Nanobody design against very short patch repair endonuclease

Target, very short patch repair endonuclease from Pseudomonadota: MDRISIEERSRQMSLVRSKDTKPELFVRKLLFSMKFRYRLHAKDLPGKPDLVFRSQKKAIFVHGCFWHRHAGCSKATTPSSRTEYWLPKFARTLERDQENLEKLHTMGWQALVVWECELKNMDALAARLRAFLND

Starting nanobody, numbered sequentially along its chain: QVQLVESGGGLVQAGGSLRLSCAASGITSSIAGTGWYRQAPGKERELVAGIFSLSGRTYYADSVKGRFTISRDNAKNTVYLQMNSLKPEDTAVYYCAAGYNIFSPPDYWGQGTQVTVSS

Backbone model:
Amino acid sequence: MDRISIEERSRQMSLVRSKDTKPELFVRKLLFSMKFRYRLHAKDLPGKPDLVFRSQKKAIFVHGCFWHRHAGCSKATTPSSRTEYWLPKFARTLERDQENLEKLHTMGWQALVVWECELKNMDALAARLRAFLND
Amino acid sequence: QVQLVESGGGLVQAGGSLRLSCAASGITSSIAGTGWYRQAPGKERELVAGIFSLSGRTYYADSVKGRFTISRDNAKNTVYLQMNSLKPEDTAVYYCAAGYNIFSPPDYWGQGTQVTVSS
């Protein structure tokens, strides 16, 4: 009884952590399983990319679709109320993203944006990551 | 789904001009940035110029600054690349490409249009 209860509690905590995995953590686990060696959270680079490969000058950003305005994505809705509040915030976020990516490009870095909605198709995401990193 | 169709390529003498067009059709709301890439024989494809749909921010590679101008006609869903003072090293296939931004791998590509600059 108590041993089974303890094992069930441990399993439930594992499932909660797995289900609560942020998109960034998901991408890190996928890259690790693919044998890619990355560094985390480069504070010295424009936009502080979530994952970097310094020897290749390659960076990966993991973006939420809503805030980073994933074009054409069902998760990138525009709130129907308070548009005078939301539209400037979206515009500023988009401008910052664009500025940071341009700065990286000027420094000779390549960047890939991985969207949270891409996590639902692991095979397609892995193919994008492999193409980017093996280039 | 987005389709990009380039036009305006051709043969021109050094010092001449060409204007490339990239007409977008389909679900163009998915396009936040449009760029022009070029690929010369034996070379890698490089970003030459780009423009963002929302901000209008532009980018130019150093090799073309002051000679090339990118512009957008939102009513026609068309992006233009005006190429002036053309040089033989500008000879390449020029590709229109589009996606979230112009500095990440594009989501959509055109077929390409040949630009040849003769001496």

All structures and binding effects described here are computed, not measured.

1. Carrying F103S, the binder is predicted to be far weaker than the running best, which is the starting design. In the binder's CDR3, F103 lies against L101, E102 and H105 on one face of a target helix. With serine, no reliable binding pose emerges. A small polar side chain probably cannot cover the surface that the ring buries. F103 stays.

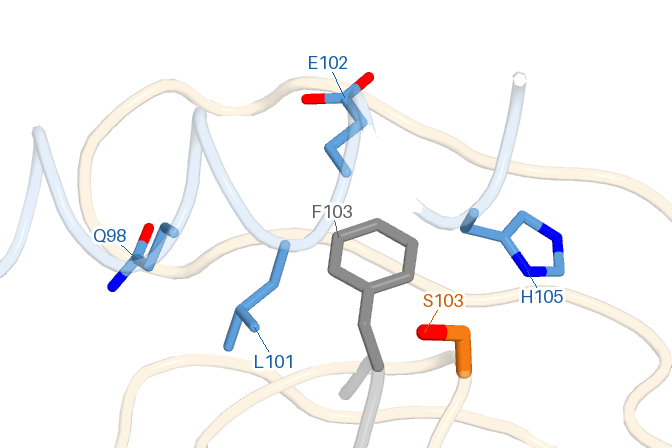
F103S near target Q98, L101, E102 and H105, with the old side chain in gray, the new one in orange and target residues in blue. Throughout, dashed lines are the polar contacts of just the one model drawn; the text follows the consensus of the predictions, so the two can differ.

2. With F103N in place, the target is predicted to be engaged far worse than by the running best. Asparagine is larger than serine, but the model again cannot place the binder with confidence. Both losses suggest that the patch around target L101 and H105 needs a broad, mostly nonpolar partner. F103 is kept.

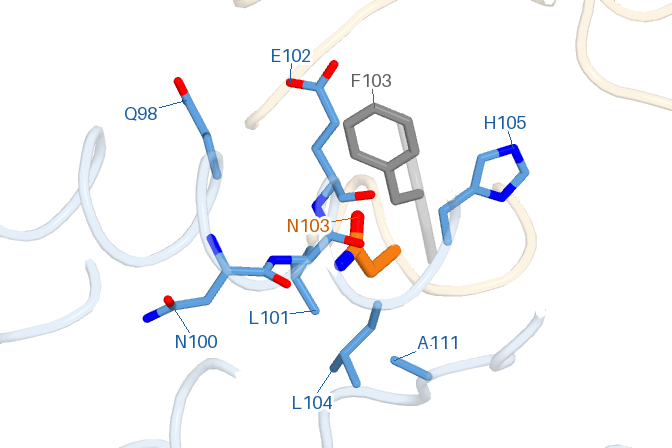
F103N laid onto the earlier design's pose, near target Q98, L101, E102, H105 and A111.

3. If A32D is tested, the prediction is that it comes out ahead of the running best. The binder's A32, in CDR1, only grazes A71 in a target loop. Aspartate keeps that touch and also just reaches target Q98. A carboxylate could suit a glutamine neighbor, but no hydrogen bond is modelled, and such light contact does not fully explain the gain. A32D is carried forward.

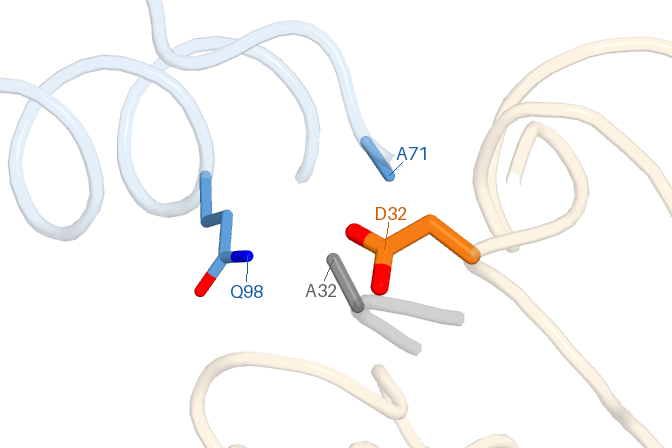
A32D with target A71 and Q98.

4. Carrying D32S, the binder is expected to be weaker than the running best. Serine still brushes target A71 but, like the original alanine, falls short of Q98. Polarity alone therefore seems insufficient, and the reach or charge of aspartate may be what helps. D32 stays.

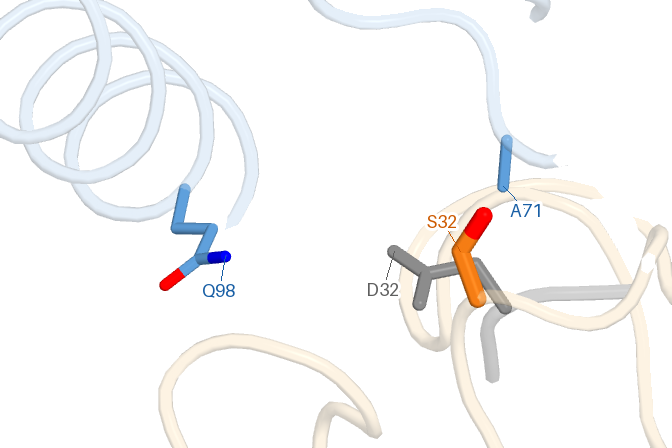
D32S with target A71 and Q98.

5. With R57P in place, predicted engagement of the target is far worse than with the running best. The binder's R57, in CDR2, rests against target Q98 and E99 and forms a salt bridge with E102. The proline variant has no dependable pose. Proline removes the charge, but it also restricts the backbone and lacks an amide hydrogen, so it may distort CDR2. R57 is kept.

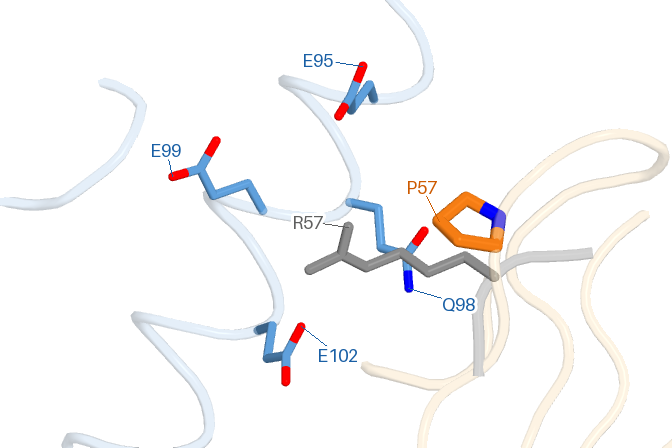
R57P with target E95, Q98, E99 and E102.

6. If L54E is tested, it is predicted to finish about level with the running best. The binder's L54, in CDR2, makes only glancing contact with target R69 and L94, and glutamate is similarly loose against A71 and L94. In this pose the leucine appears to bury little, so little is lost by replacing it. The mutation is not adopted.

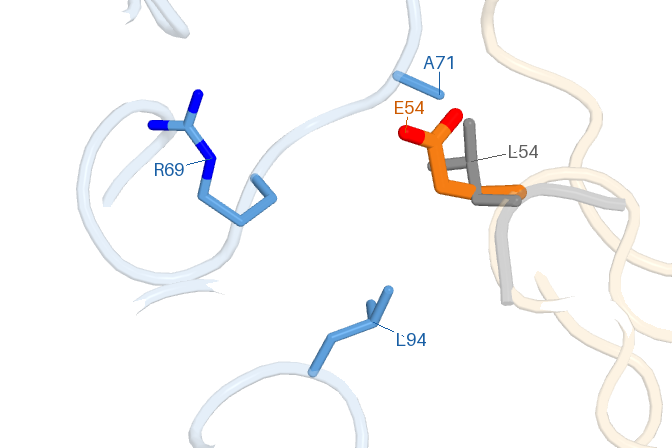
L54E with target R69, A71 and L94.

7. Carrying R57Q, the binder is predicted to be weaker than the running best. Glutamine still lies against target Q98 but gives up the contact with E99 and the salt bridge to E102. Losing a positive charge beside this acidic stretch of helix may contribute in this pose, although the mutation changes length and shape too. R57 stays.

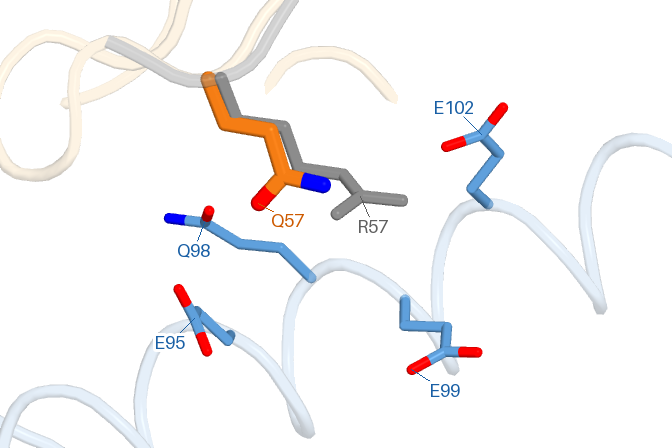
R57Q with target E95, Q98, E99 and E102.

8. With P105D in place, the target is predicted to be engaged better than by the running best. The binder's P105, in CDR3, rests on target F132. Aspartate instead lies against L112, on a target strand, and forms a salt bridge with R128. The whole pose shifts as well. Binder Y100 leaves target R128 and now contacts and hydrogen-bonds to H63, while binder S30 settles against target A71. Binder L47 loses target H105, and binder R57 loses target Q98. The gain may come from the new charge pair, the reseated binder or both. P105D is carried forward alongside A32D.

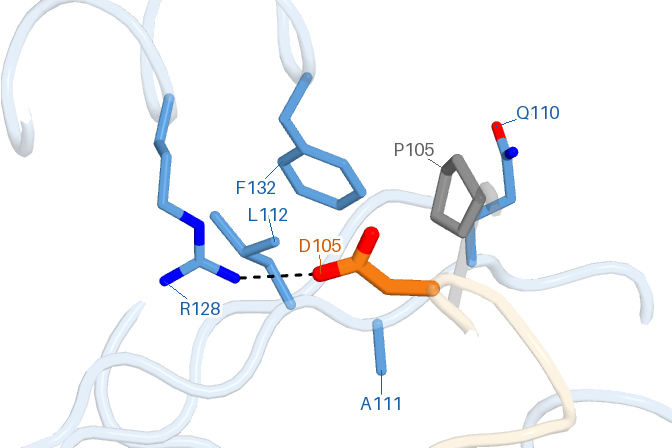
P105D with target Q110, A111, L112, R128 and F132.

9. If D105E is tested, it is expected to come out about even with the running best. Glutamate preserves the contact with target L112 and the salt bridge to R128, and adds a hydrogen bond to the backbone of V113. That bond brings no clear benefit, which suggests that the negative charge matters more than the length of the side chain. D105 is kept.

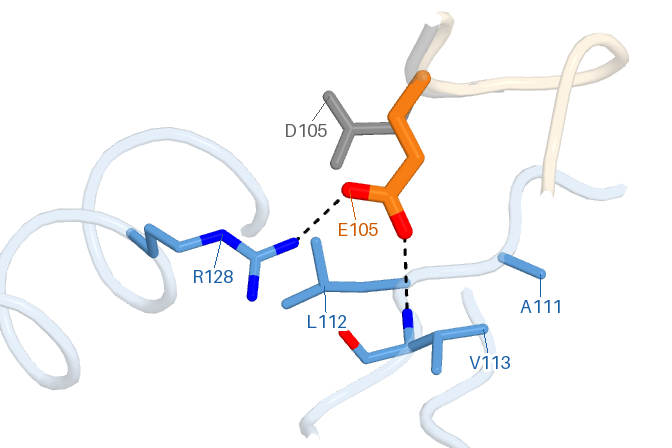
D105E with target A111, L112, V113 and R128.

10. Carrying D105I, the binder is modelled as weaker than the running best. Isoleucine sits against target L112 and F132, and its backbone hydrogen-bonds to that of A111, but the salt bridge to R128 is gone. Elsewhere, binder L47 regains target H105, while binder L54 loses target L94 and binder R57 loses its packing and salt bridge with target E99. Both acids do better here than proline or isoleucine, so pairing with R128 seems worth more than nonpolar contact. D105 stays.

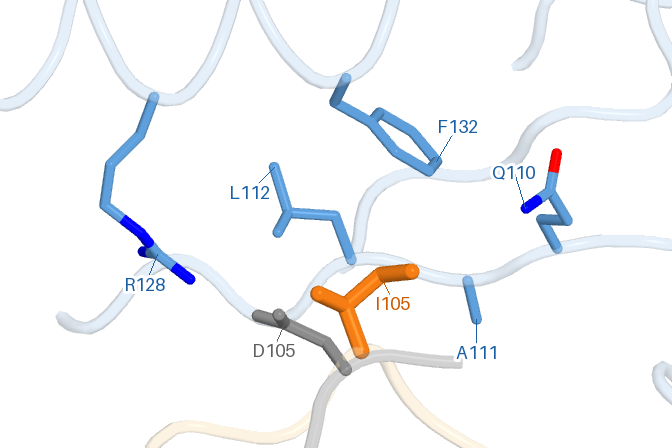
D105I with target Q110, A111, L112, R128 and F132.

11. With Y59K in place, computed engagement is far worse than with the running best. The binder's Y59, in CDR2, lies across target E102 and H105 and hydrogen-bonds to the histidine. Lysine makes a salt bridge with E102 but abandons H105, and binder R57 again loses target E99. The new charge pair apparently cannot replace a flat ring against the helix. Y59 is kept.

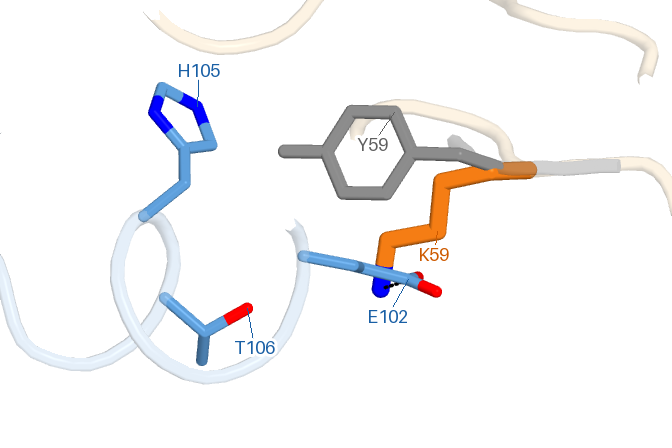
Y59K with target E102, H105 and T106.

12. If R57N is tested, the prediction puts it about level with the running best. In the current pose, binder R57 contacts target E95 and E99 and forms salt bridges with E99 and E102. Asparagine gives all of this up and only skims Q98. The contacts do not explain why this is tolerated when glutamine was not, though glutamine was tried before P105D shifted the pose. The salt bridges evidently are not essential in this model. R57 stays.

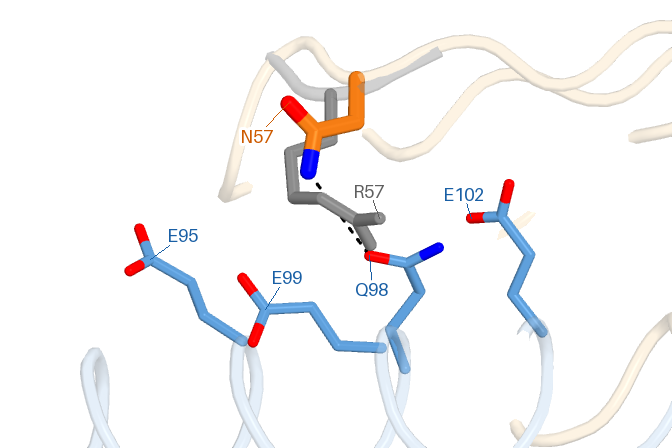
R57N with target E95, Q98, E99 and E102.

13. Carrying Y59F, the binder is predicted to be about as strong as the running best. Phenylalanine covers target E102 and H105 as tyrosine does, without the hydrogen bond to H105. Taken with the lysine result, this points to the ring as the useful part and the hydroxyl as dispensable. Y59 is kept.

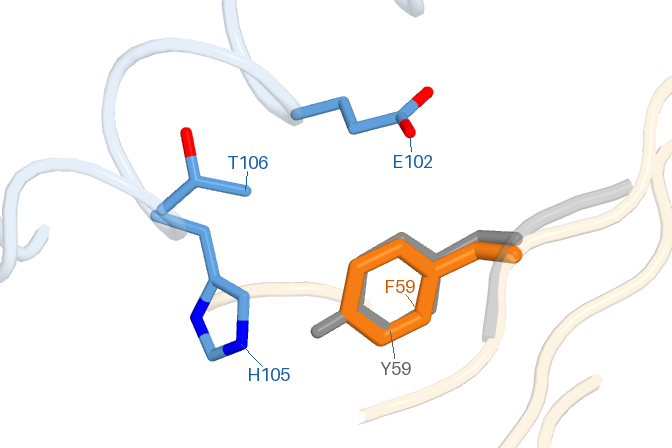
Y59F with target E102, H105 and T106.

14. With F103Y in place, the target is expected to be engaged about as well as by the running best. Tyrosine keeps the contacts with target L101, E102 and H105, although binder S30 slips off target A71. The site accepts either ring but not serine or asparagine, which supports a need for a large, flat side chain. F103 stays.

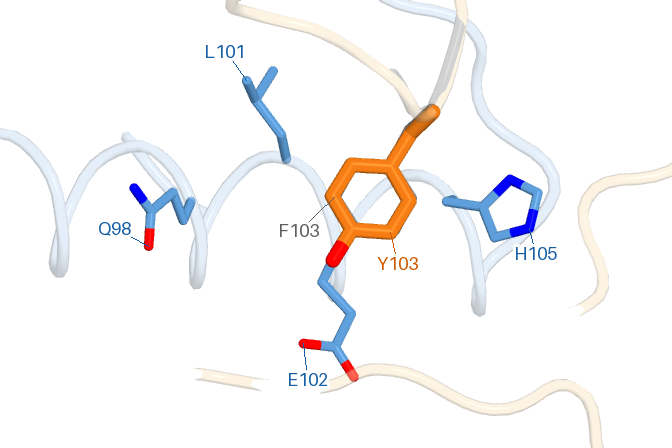
F103Y with target Q98, L101, E102 and H105.

15. If L54D is tested, it is predicted to fall far behind the running best. Binder L54 now sits against target L94, and with aspartate no convincing pose is found. Charge alone is a doubtful explanation, because glutamate was tolerated before P105D. The shorter aspartate may hold its charge too near the nonpolar L94, or the shifted pose may depend more on leucine, but the contacts do not settle this. L54 is kept.

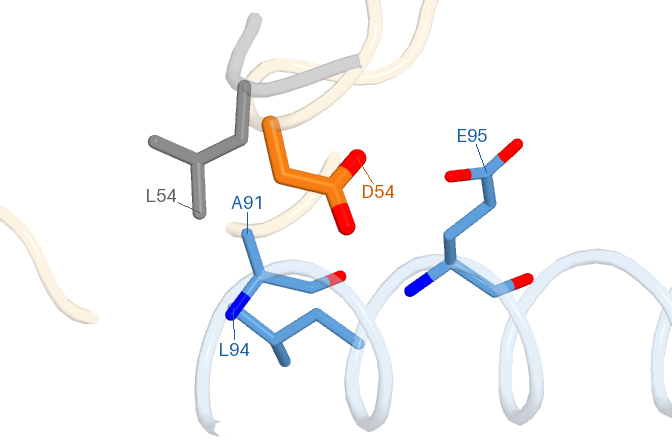
L54D laid onto the earlier design's pose, near target A91, L94 and E95.

16. Carrying N101L, the binder is computed to be far weaker than the running best. The binder's N101, in CDR3, lies against the target's L101 and hydrogen-bonds to the backbone of target A111. The leucine variant cannot be placed reliably. Leucine is similar in size but has no polar group, so the amide may be needed to satisfy the edge of the target strand. N101 stays.

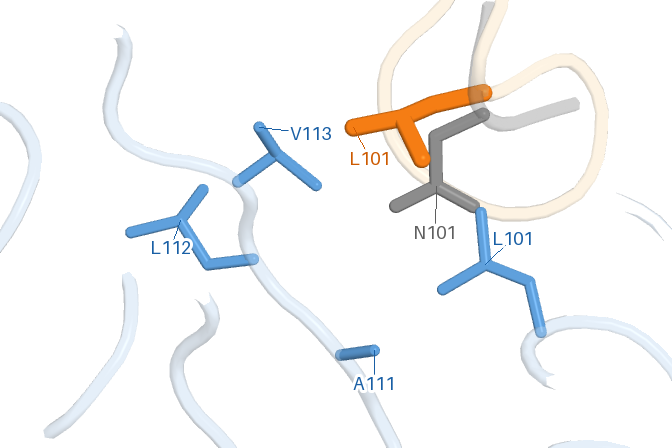
N101L with target L101, A111, L112 and V113.

17. With Y100I in place, the target is predicted to be engaged far worse than by the running best. The binder's Y100, in CDR3, nestles between the target's helix and strands, against H63, L94, D97, L101, V113 and W115, and hydrogen-bonds to H63 and D97. Isoleucine makes only faint contact with target A71 and L101. It probably lacks the reach to fill this pocket, and it has no hydroxyl for the polar partners. This variant does not separate those effects. Y100 is kept.

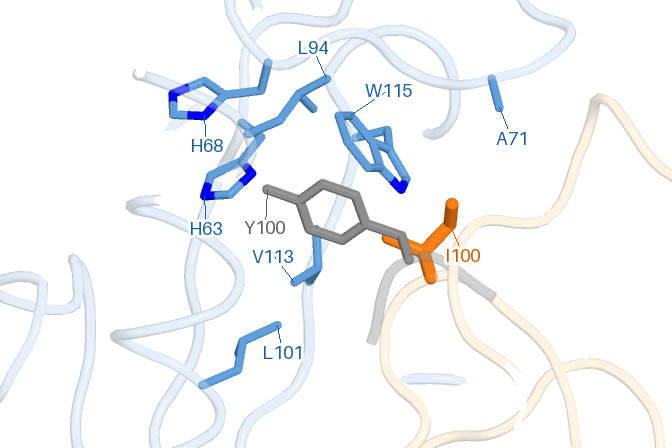
Y100I with target H63, H68, A71, L94, L101, V113 and W115.

18. If N101G is tested, it is expected to land far behind the running best. Glycine leaves no side chain to meet target L101 or the backbone of A111, and may also loosen CDR3. No trustworthy pose results. Since leucine fares poorly too, the position seems to need both the shape and the polarity of asparagine. N101 stays.

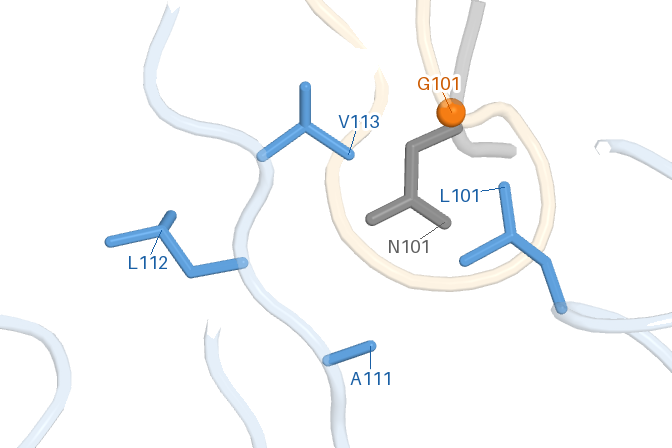
N101G laid onto the earlier design's pose, near target L101, A111, L112 and V113.

The best design overall carries A32D/P105D. It is predicted to bind far better than the starting design, and its modelled interface is of moderate confidence.

Final nanobody: QVQLVESGGGLVQAGGSLRLSCAASGITSSIDGTGWYRQAPGKERELVAGIFSLSGRTYYADSVKGRFTISRDNAKNTVYLQMNSLKPEDTAVYYCAAGYNIFSDPDYWGQGTQVTVSS

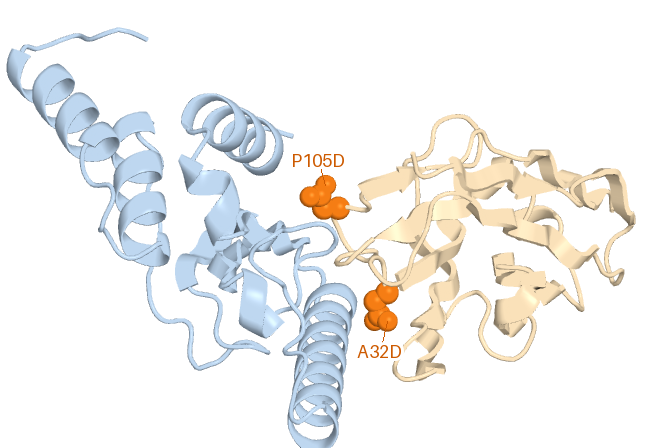
The whole final complex, with the target in pale blue, the binder in pale orange and the side chains that differ from the start as orange spheres.

Against this target, the predictions favor a binder that lays aromatic rings along the helix running from L94 to T106 and makes polar contacts with the neighboring strand. Binder Y100 fills the pocket lined by target H63, L94, D97, L101, V113 and W115. Binder positions 59 and 103 each need a ring, either phenylalanine or tyrosine, over the area around target E102 and H105. Binder position 101 favors asparagine, bonded to the backbone of target A111, where the binder's S104 also hydrogen-bonds.

Around this core, the predictions favor aspartate or glutamate at binder position 105, paired with target R128, and aspartate at position 32, near target Q98. Arginine at binder position 57 suits the target's E99 and E102, though asparagine does about as well in the final pose. Leucine remains a sound choice at binder position 54, against target L94.

The binder mutations that the predictions disfavor most are those that remove the ring at 59, 100 or 103, put leucine or glycine at 101, or introduce proline at 57 or aspartate at 54. Serine at 32, glutamine at 57 and isoleucine at 105 carry smaller predicted costs. An added hydrogen bond or salt bridge is not enough in itself, particularly when it comes at the price of an aromatic contact.